Designing a nanobody against an actinomycete ABM domain

This site asks a binder to satisfy two kinds of chemistry at once. Oily side chains on a helical surface lie next to strands and a polar, acidic loop. The oily groups gain from being covered, whereas polar groups that lose their water need new hydrogen-bond partners. The target is an ABM domain-containing protein from Actinomycetes, and the binder is a 118-residue nanobody. All structures and binding outcomes here come from computational prediction, not measurement.

Target sequence: MTAIRSHHYRVSPEKFDEFSTRRAAVIDAVRAKHPALTATRLARLEDGSYSDVWVWESAEQMGAALADLPNTPEAFAAMSMADGNVALNGTVLQER

Starting nanobody: QVQLVESGGGLVQPGGSLRLSCVASGFTSASTIMNWFRQAPGKEREFVAGVVSATGRTYYADSVKGRFTVSRDDAKNTVYLQMNSLKPEDTGVYYCKRDDLLLGTDLWGQGTQVTVSS

Modelled complex:
């Protein structure tokens, strides 16, 4: 079943362009090893925080990719710019 | 109960040095980053420096690169920020932050005041 990781965080407006560049590097690095990452969506919410949803082919493939994060220096560089991090994993039940 | 306790702040003249400490209770994992942030009055918190727990790799904001050094003492569960060549614009409350990439969570310390002035 299609799985998601829903991540919420804040990034300073002054730093967002740099953060966006680092985020792109994380996506590229993760996809190179874990092609099950099928989509990402970054949205700014009305309170100025961000909703970042990554979509995976399965929960098992998502779990393997998360376990590989210690080997992904790009992820550490990106996360250092964000705060108030909350993440939840989920399963897609419906798409219309 | 995981807590982060900063210490070592104080008043120092421009050009001076300070070493901040952050003592963390609890354990760290391979995906943990220990960071330093600072906040001047009326401004947003900004990233200063960080160290990856598993590898020791460090990251610095451009404004402090070459002047500040972040390091760890695993035996003491402590992260340090050595601040050299301090400037008035380095004034602020310095916070230790623990980030975990795998859990997608973070934790802040209470902060320690650093004041750089004549």
């Amino acid at each position: 079943m299609t799985a998601i990781r829903s991540h919420h965080y804040r990034v300073s407006p002054e730093k967002f362009d740099e953060f966006s560049t680092r985020r792109a590097a994380v996506i590229d690095a993760v996809r190179a090893k874990h092609p099950a990452l099928t989509a990402t969506r970054l949205a700014r919410l009305e309170d100025g925080s961000y909703s970042d949803v990554w979509v995976w082919e399965s929960a098992e493939q998502m779990g393997a990719a998360l376990a590989d994060l210690p080997n992904t220096p790009e992820a550490f560089a990106a996360m250092s710019m964000a705060d108030g991090n909350v993440a939840l994993n989920g399963t897609v039940l419906q798409e219309r | 109960q995981v807590q982060l306790v900063e210490s070592g702040g104080g008043l120092v003249q421009p050009g001076g040095s300070l070493r901040l400490s952050c003592v963390a209770s609890g354990f760290t994992s391979a995906s943990t980053i220990m960071n330093w942030f600072r906040q001047a009055p009326g401004k947003e918190r900004e990233f200063v420096a960080g160290v990856v727990s598993a590898t020791g790799r460090t990251y610095y904001a451009d404004s402090v690169k070459g002047r500040f050094t972040v390091s760890r003492d695993d035996a003491k569960n402590t992260v340090y920020l050595q601040m050299n060549s301090l400037k008035p614009e380095d004034t602020g409350v310095y916070y230790c932050k623990r980030d975990d990439l795998l859990l997608g969570t973070d934790l802040w310390g209470q902060g320690t005041q650093v004041t750089v002035s004549s």

Residues are numbered sequentially along each chain, not by an antibody scheme. Every substitution is in the binder, and each trial is compared with the parent, the best design so far.

At the start, the binder's I33, V52, R57 and Y59, in the CDR1 and CDR2 loops, cover the target's helical P73 and F76. CDR3 reaches from the helices to the target's strands at R5, V86 and A87 and its loop at A82 to N85.

Trial 1 makes D99E in CDR3, where the aspartate rests against the target's M79. The variant ranks lower, and the model cannot place it reliably. Because the charge is unchanged, the extra length may be the difficulty.

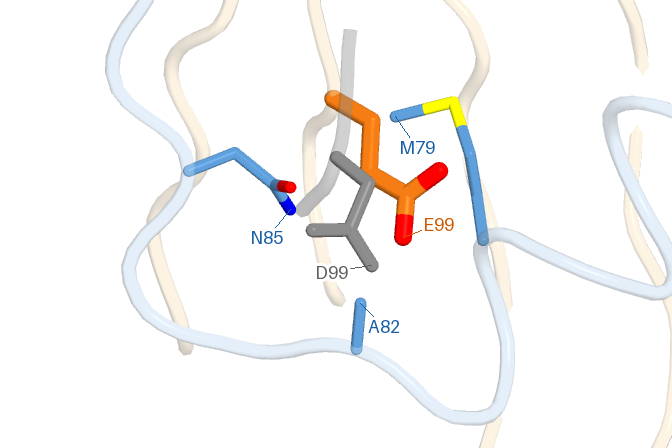
D99E beside the target's M79, A82 and N85, with the old side chain gray, the new one orange and target residues blue. Dashes in these pictures mark polar contacts in a single prediction; the text goes by what most predictions agree on, which may be fewer bonds.

Trial 2 is A30I+Y59W+L101V+D106E. In the parent, A30 grazes the target's P70, while Y59 hydrogen-bonds to the target's P73 backbone and lies on F76 and A77. L101 contacts the target's L69, F76 and M79 and bonds through its backbone to R5; D106 bonds to the target's backbone at G84 and N85. The combination ranks lower, with no dependable pose. Several contacts are altered together, so no one substitution can be blamed.

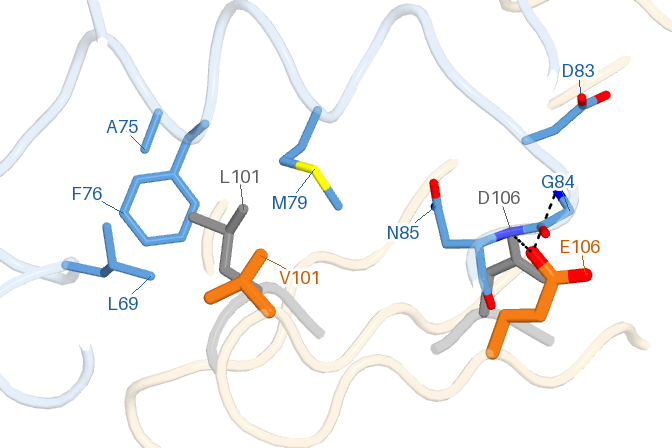
L101V and D106E with the target's L69, F76, M79, G84 and N85.

Trial 3 changes that same leucine alone, with L101Q, amid the target's L69, F76 and M79. It ranks lower, and its placement is uncertain. A polar amide probably makes a poor substitute for hydrocarbon on this oily patch.

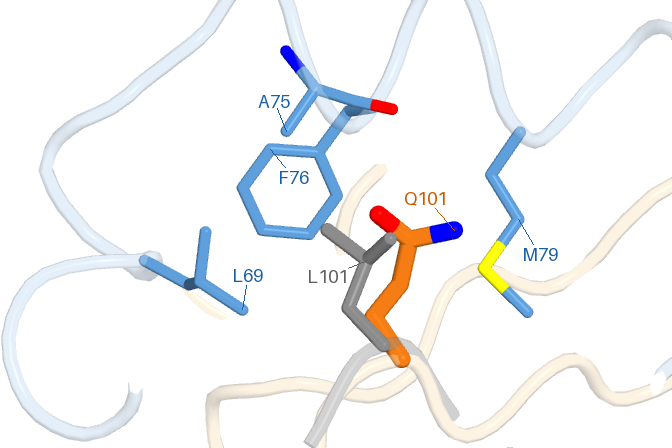
L101Q overlaid on the parent's pose, near the target's L69, A75, F76 and M79.

Trial 4, Y59I+L102F, replaces the tyrosine on the target's P73, F76 and A77 and a CDR3 leucine that touches the target's L66 and bonds through its backbone to R5. The pair ranks lower and yields no convincing complex. Isoleucine lacks the tyrosine's hydroxyl and phenylalanine needs more room than leucine, but either change could be responsible.

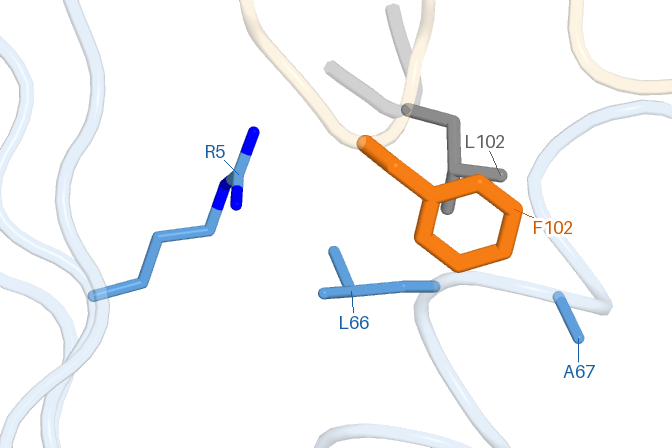
L102F near the target's R5, L66 and A67.

Trial 5 combines T32V+R57Y+Y59K+G104N. T32 has no lasting contact, R57 and Y59 both meet the target's P73, and G104 in CDR3 pairs backbone to backbone with the target's V86 and A87. This set ranks lower. With no reliable pose, the cause stays open.

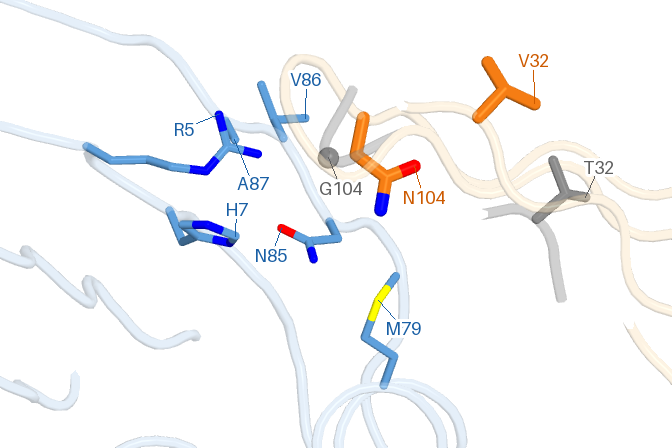
G104N and T32V, with the target's H7, M79, N85, V86 and A87.

Trial 6 makes G104F, at the glycine whose backbone pairs with the target's V86 and A87. The design ranks higher and becomes the parent. The new ring packs against the target's H7, Y9, M79, N85, V86 and A87, and the backbone bond to V86 survives. It probably fills space between helix and strands that glycine leaves empty. D106 also gains contact with the target's D83. These gains apparently outweigh the loss of F47's contact with the target's S80, Y59's with F76, and L101's bond to R5.

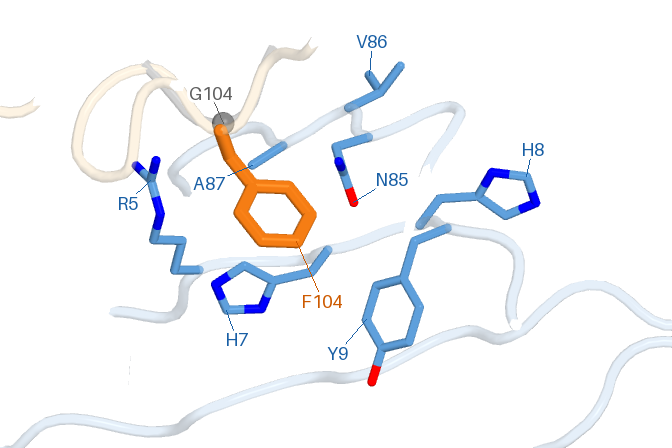
G104F among the target's H7, Y9, N85, V86 and A87.

Trial 7 is T105N, at a CDR3 threonine that only brushes the target's M79 and N85. It ranks far lower, without a trustworthy pose. Such light contacts do not explain the drop; asparagine may favor a different loop shape.

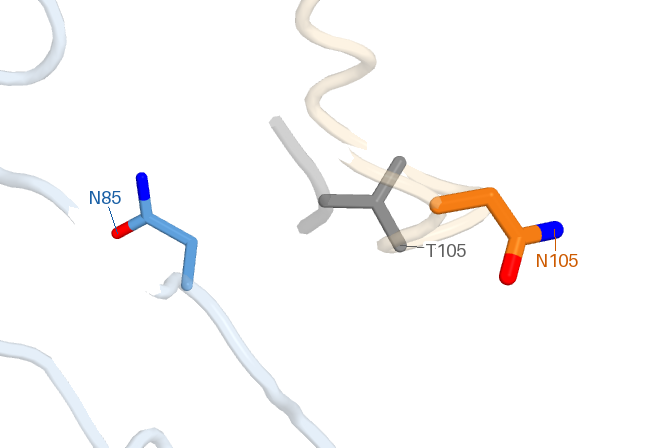
T105N beside the target's N85.

In trial 8, R57S+L103W, the old arginine now just grazes the target's P73, and the CDR3 leucine just grazes the target's R5. The result ranks far lower, and the binder finds no settled position. The bulk of tryptophan or the loss of arginine could matter, but the two are not separated.

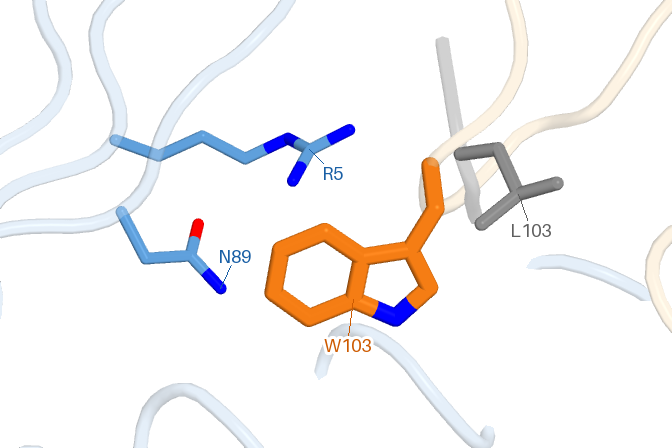
L103W near the target's R5 and N89.

Trial 9 brings together S31R+A54L+L102F+T105N. S31 and A54 lightly touch the target's P70, with S31 also near F76. L102 meets the target's L66 and R5, and T105 skims M79 and N85. The variant ranks far lower and cannot be placed with confidence. T105N does comparable harm alone, so this says little about the others.

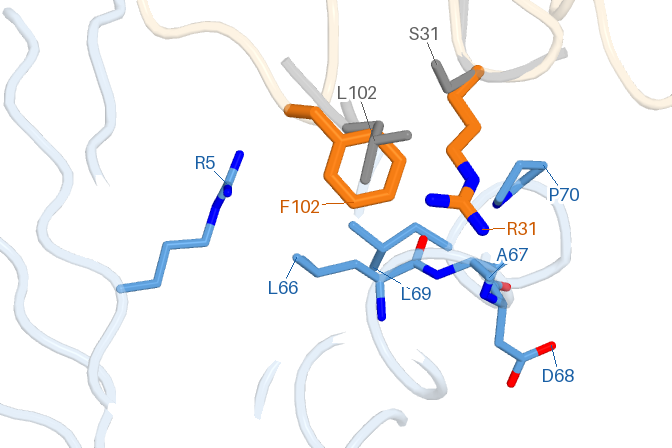
L102F and S31R overlaid on the parent's pose, near the target's R5, L66, L69 and P70.

Trial 10, F104V+D106N, changes the ring between the target's helix and strands and the aspartate bonded to the target's G84 and N85. Together they rank far lower, with no reliable complex. Valine probably fills less of the space, and asparagine swaps a hydrogen-bond acceptor for a donor, so both are plausible causes.

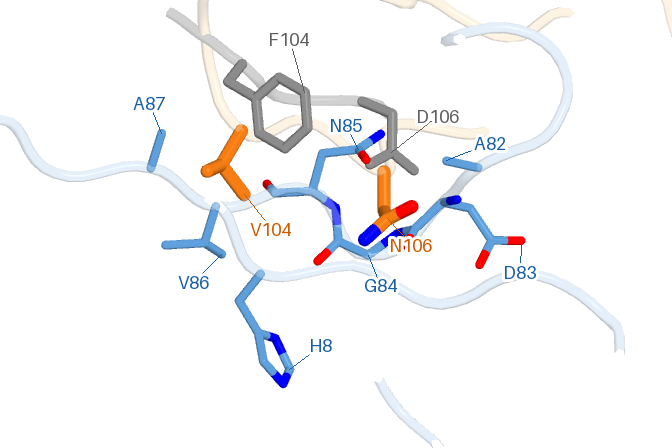
F104V and D106N overlaid on the parent's pose, along the target's D83 to A87.

Trial 11 is T32V+V52I. T32 in CDR1 makes no steady contact, and V52 in CDR2 lies on the target's F76. This pair ranks higher, and both substitutions are carried forward. I52 keeps the contact with the target's F76, and V32 now brushes it too. Farther away, K97 gains a hydrogen bond to the target's S80 backbone, and framework W108 gains one to D83. A little more hydrocarbon around the target's aromatic ring may seat the binder better, though neither change is isolated.

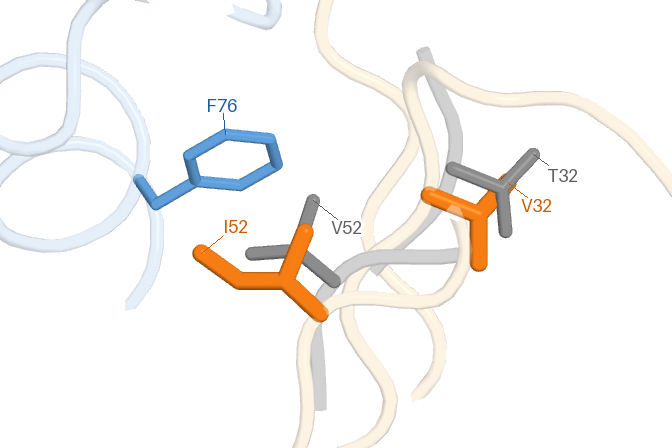
V52I and T32V with the target's F76.

Trial 12 makes I33S+L102E+L103R+T105F. I33 rests on the target's F76, L102 meets L66 and R5, and L103 and T105 lightly touch the target's R5 and its M79 and N85, respectively. The design ranks higher and takes over as parent. S33 still touches the target's F76, E102 keeps the backbone bond to R5 but leaves L66, and R103 and F105 remain peripheral. Elsewhere, L101 regains its bond to the target's R5, I52 reaches P73, and the backbone of framework R45 bonds to the target's K15. The benefit may come from a small resettling of the whole interface, with no one substitution clearly responsible.

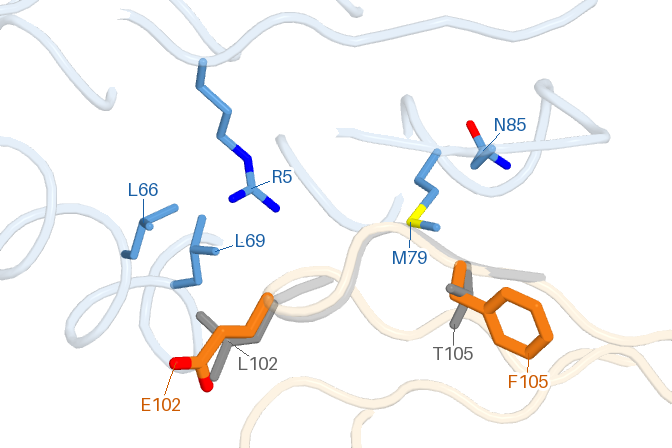
L102E and T105F with the target's R5, L66, M79 and N85.

Trial 13, M34I+Y59F, alters a CDR1 methionine with no steady contact and a tyrosine that by now only skims the target's P73. It ranks about level, so the parent stays. Neither new residue holds a contact, which suggests that the tyrosine's hydroxyl is dispensable in this combination.

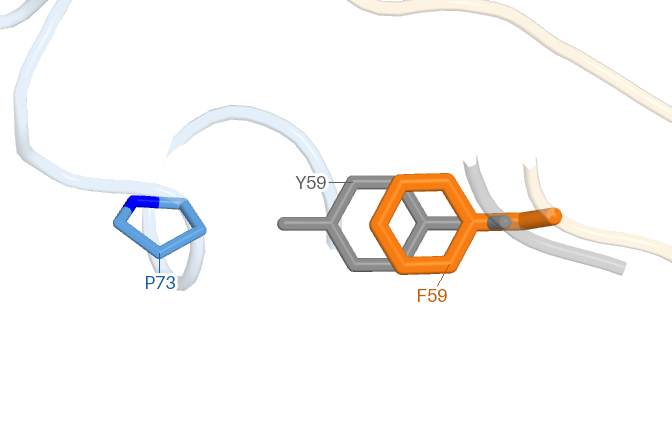
Y59F near the target's P73.

Trial 14 is S33D+Y59P+E102G+D106L. S33 touches the target's F76, Y59 skims P73, E102 bonds through its backbone to R5, and D106 bonds to the target's G84 and N85. The variant ranks far lower, and no pose is convincing. Charge beside an aromatic ring, altered backbone flexibility and lost hydrogen bonds could each contribute.

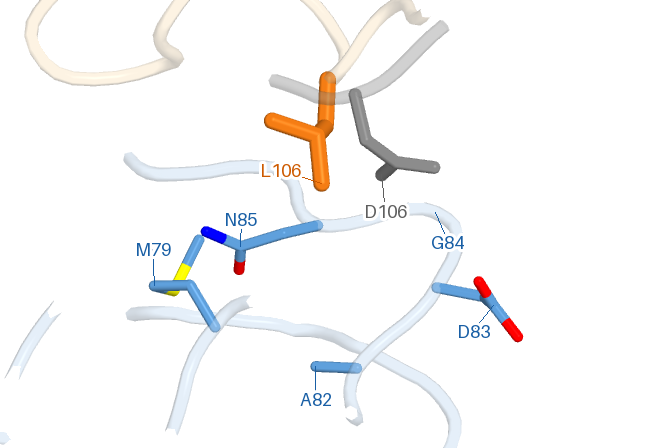
D106L beside the target's D83, G84 and N85.

Trial 15, S33G+D106V, replaces the serine on the target's F76 and the aspartate that bonds to the target's loop despite the nearby like charge of D83. It ranks lower. G33 scarcely reaches the target's F76, and V106 touches N85 without hydrogen bonding. Also lost are K97's salt bridge to the target's D83, L101's bond to R5 and F104's contact with M79. Removing the charge repulsion does not appear to repay these losses, although glycine may share the blame.

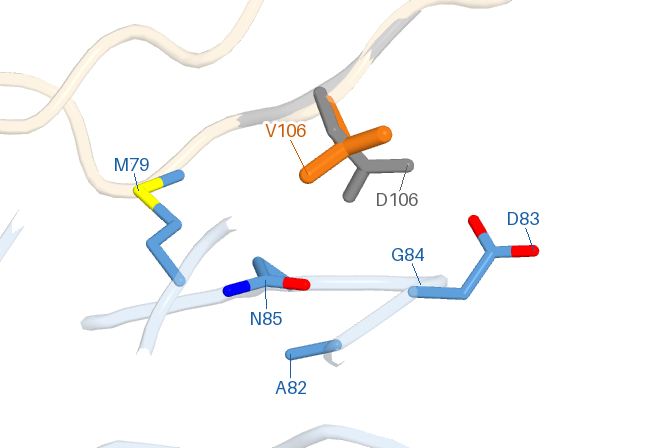
D106V beside the target's D83, G84 and N85.

Trial 16 combines Y59N+K97T+D99L+F104Y. Y59 skims the target's P73, and K97 in CDR3 bonds to the target's M79 and A82 backbone and pairs with D83. D99 rests on the target's M79, and F104 sits between helix and strands. This design ranks far lower, and it docks differently. N59 bonds to the target's P70 backbone, L99 lies on P70 and F76, Y104 bonds to R5 and H7, and T97 has no steady partner. The new contacts probably fail to replace the old arrangement, including the lysine's hold on the loop.

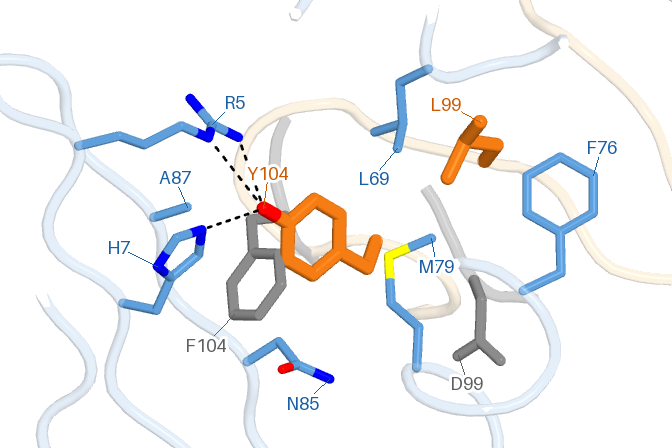
F104Y and D99L with the target's R5, H7, F76 and M79.

Trial 17 makes M34I alone, at the methionine with no lasting target contact. It ranks far lower. I34 also makes no contact; T55 picks up the target's P70, and W108 loses its packing on D83. These small shifts do not explain the drop, especially as the same substitution with Y59F ranks level. An effect on the nanobody's internal packing is possible but uncertain.

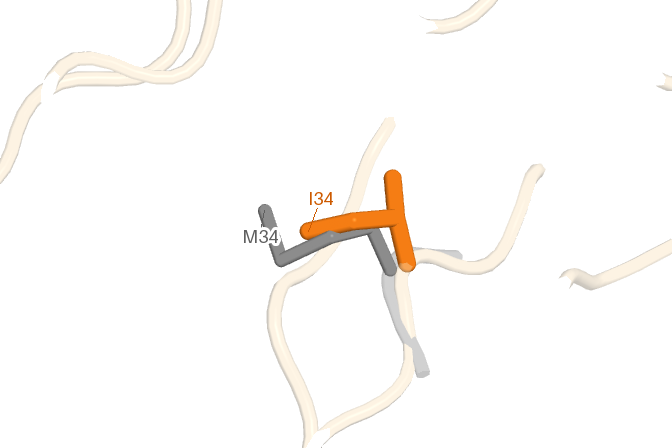
M34I, with no target residue close enough to be drawn.

Trial 18 is V32I+I52L+D99Q+F104W. V32 brushes the target's F76, I52 covers P73 and F76, D99 meets M79, and F104 lies against the target's strands. The set ranks far lower and has no dependable placement. Tryptophan may be too large for the space, but the other changes could matter as much.

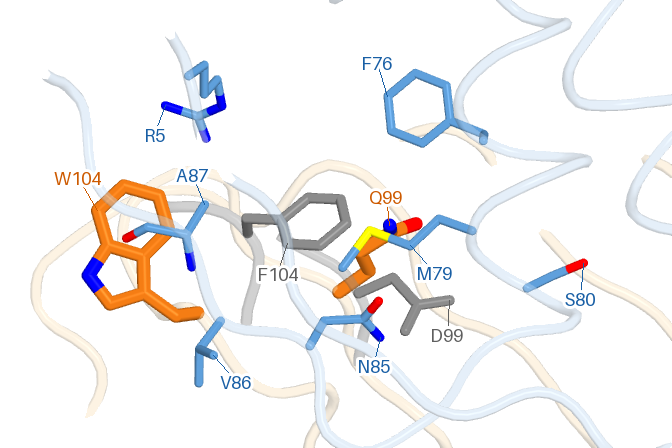
F104W and D99Q overlaid on the parent's pose, near the target's M79, N85, V86 and A87.

Trial 19, S31I+F104Y, changes a serine lightly touching the target's L66, L69, P70 and F76, along with the ring against the target's H7, Y9 and M79. It ranks far lower, with the pose unresolved. The added hydroxyl may fit poorly, as both tyrosine variants would suggest, but neither tests it alone.

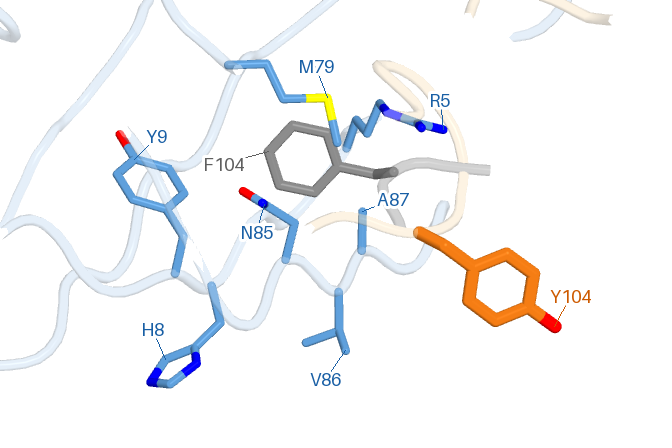
F104Y overlaid on the parent's pose, among the target's Y9, M79, N85, V86 and A87.

The best design is the one from trial 12, carrying T32V+I33S+V52I+L102E+L103R+G104F+T105F. It ranks far higher than the start, and its predicted interface is moderately confident.

Best design: QVQLVESGGGLVQPGGSLRLSCVASGFTSASVSMNWFRQAPGKEREFVAGVISATGRTYYADSVKGRFTVSRDDAKNTVYLQMNSLKPEDTGVYYCKRDDLERFFDLWGQGTQVTVSS

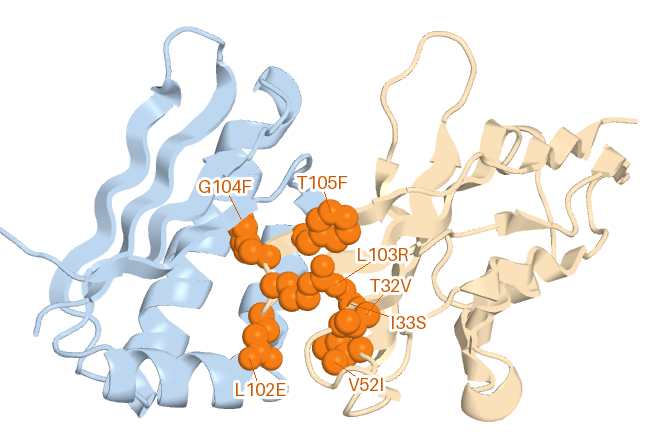
The whole final complex, with the target pale blue, the binder pale orange and the side chains that differ from the start as orange spheres.

The predictions favor a binder whose CDR3 spans the target's helices, strands and loop. The clearest preference is phenylalanine at binder position 104, against the target's H7, Y9, M79 and N85 to A87, with its backbone bonded to V86. Valine, asparagine, tyrosine and tryptophan there appear only in lower-ranking combinations. On the helical surface, the predictions favor leucine at 101 over the target's L69, F76 and M79, the short aspartate at 99 beside M79, and aliphatic side chains at 32 and 52 near F76.

The target's polar loop is best served, in these models, by lysine at binder position 97 for the charge of D83, aspartate at 106 for hydrogen bonds to G84 and N85, and tryptophan at 108 against D83. Binder positions 101 and 102 hold the target's R5 through their backbones, and 102 and 103 can carry charged side chains. The single substitutions to avoid are D99E, L101Q, T105N and, less consistently, M34I. The last two suggest that residues with little or no target contact can still matter to predicted binding.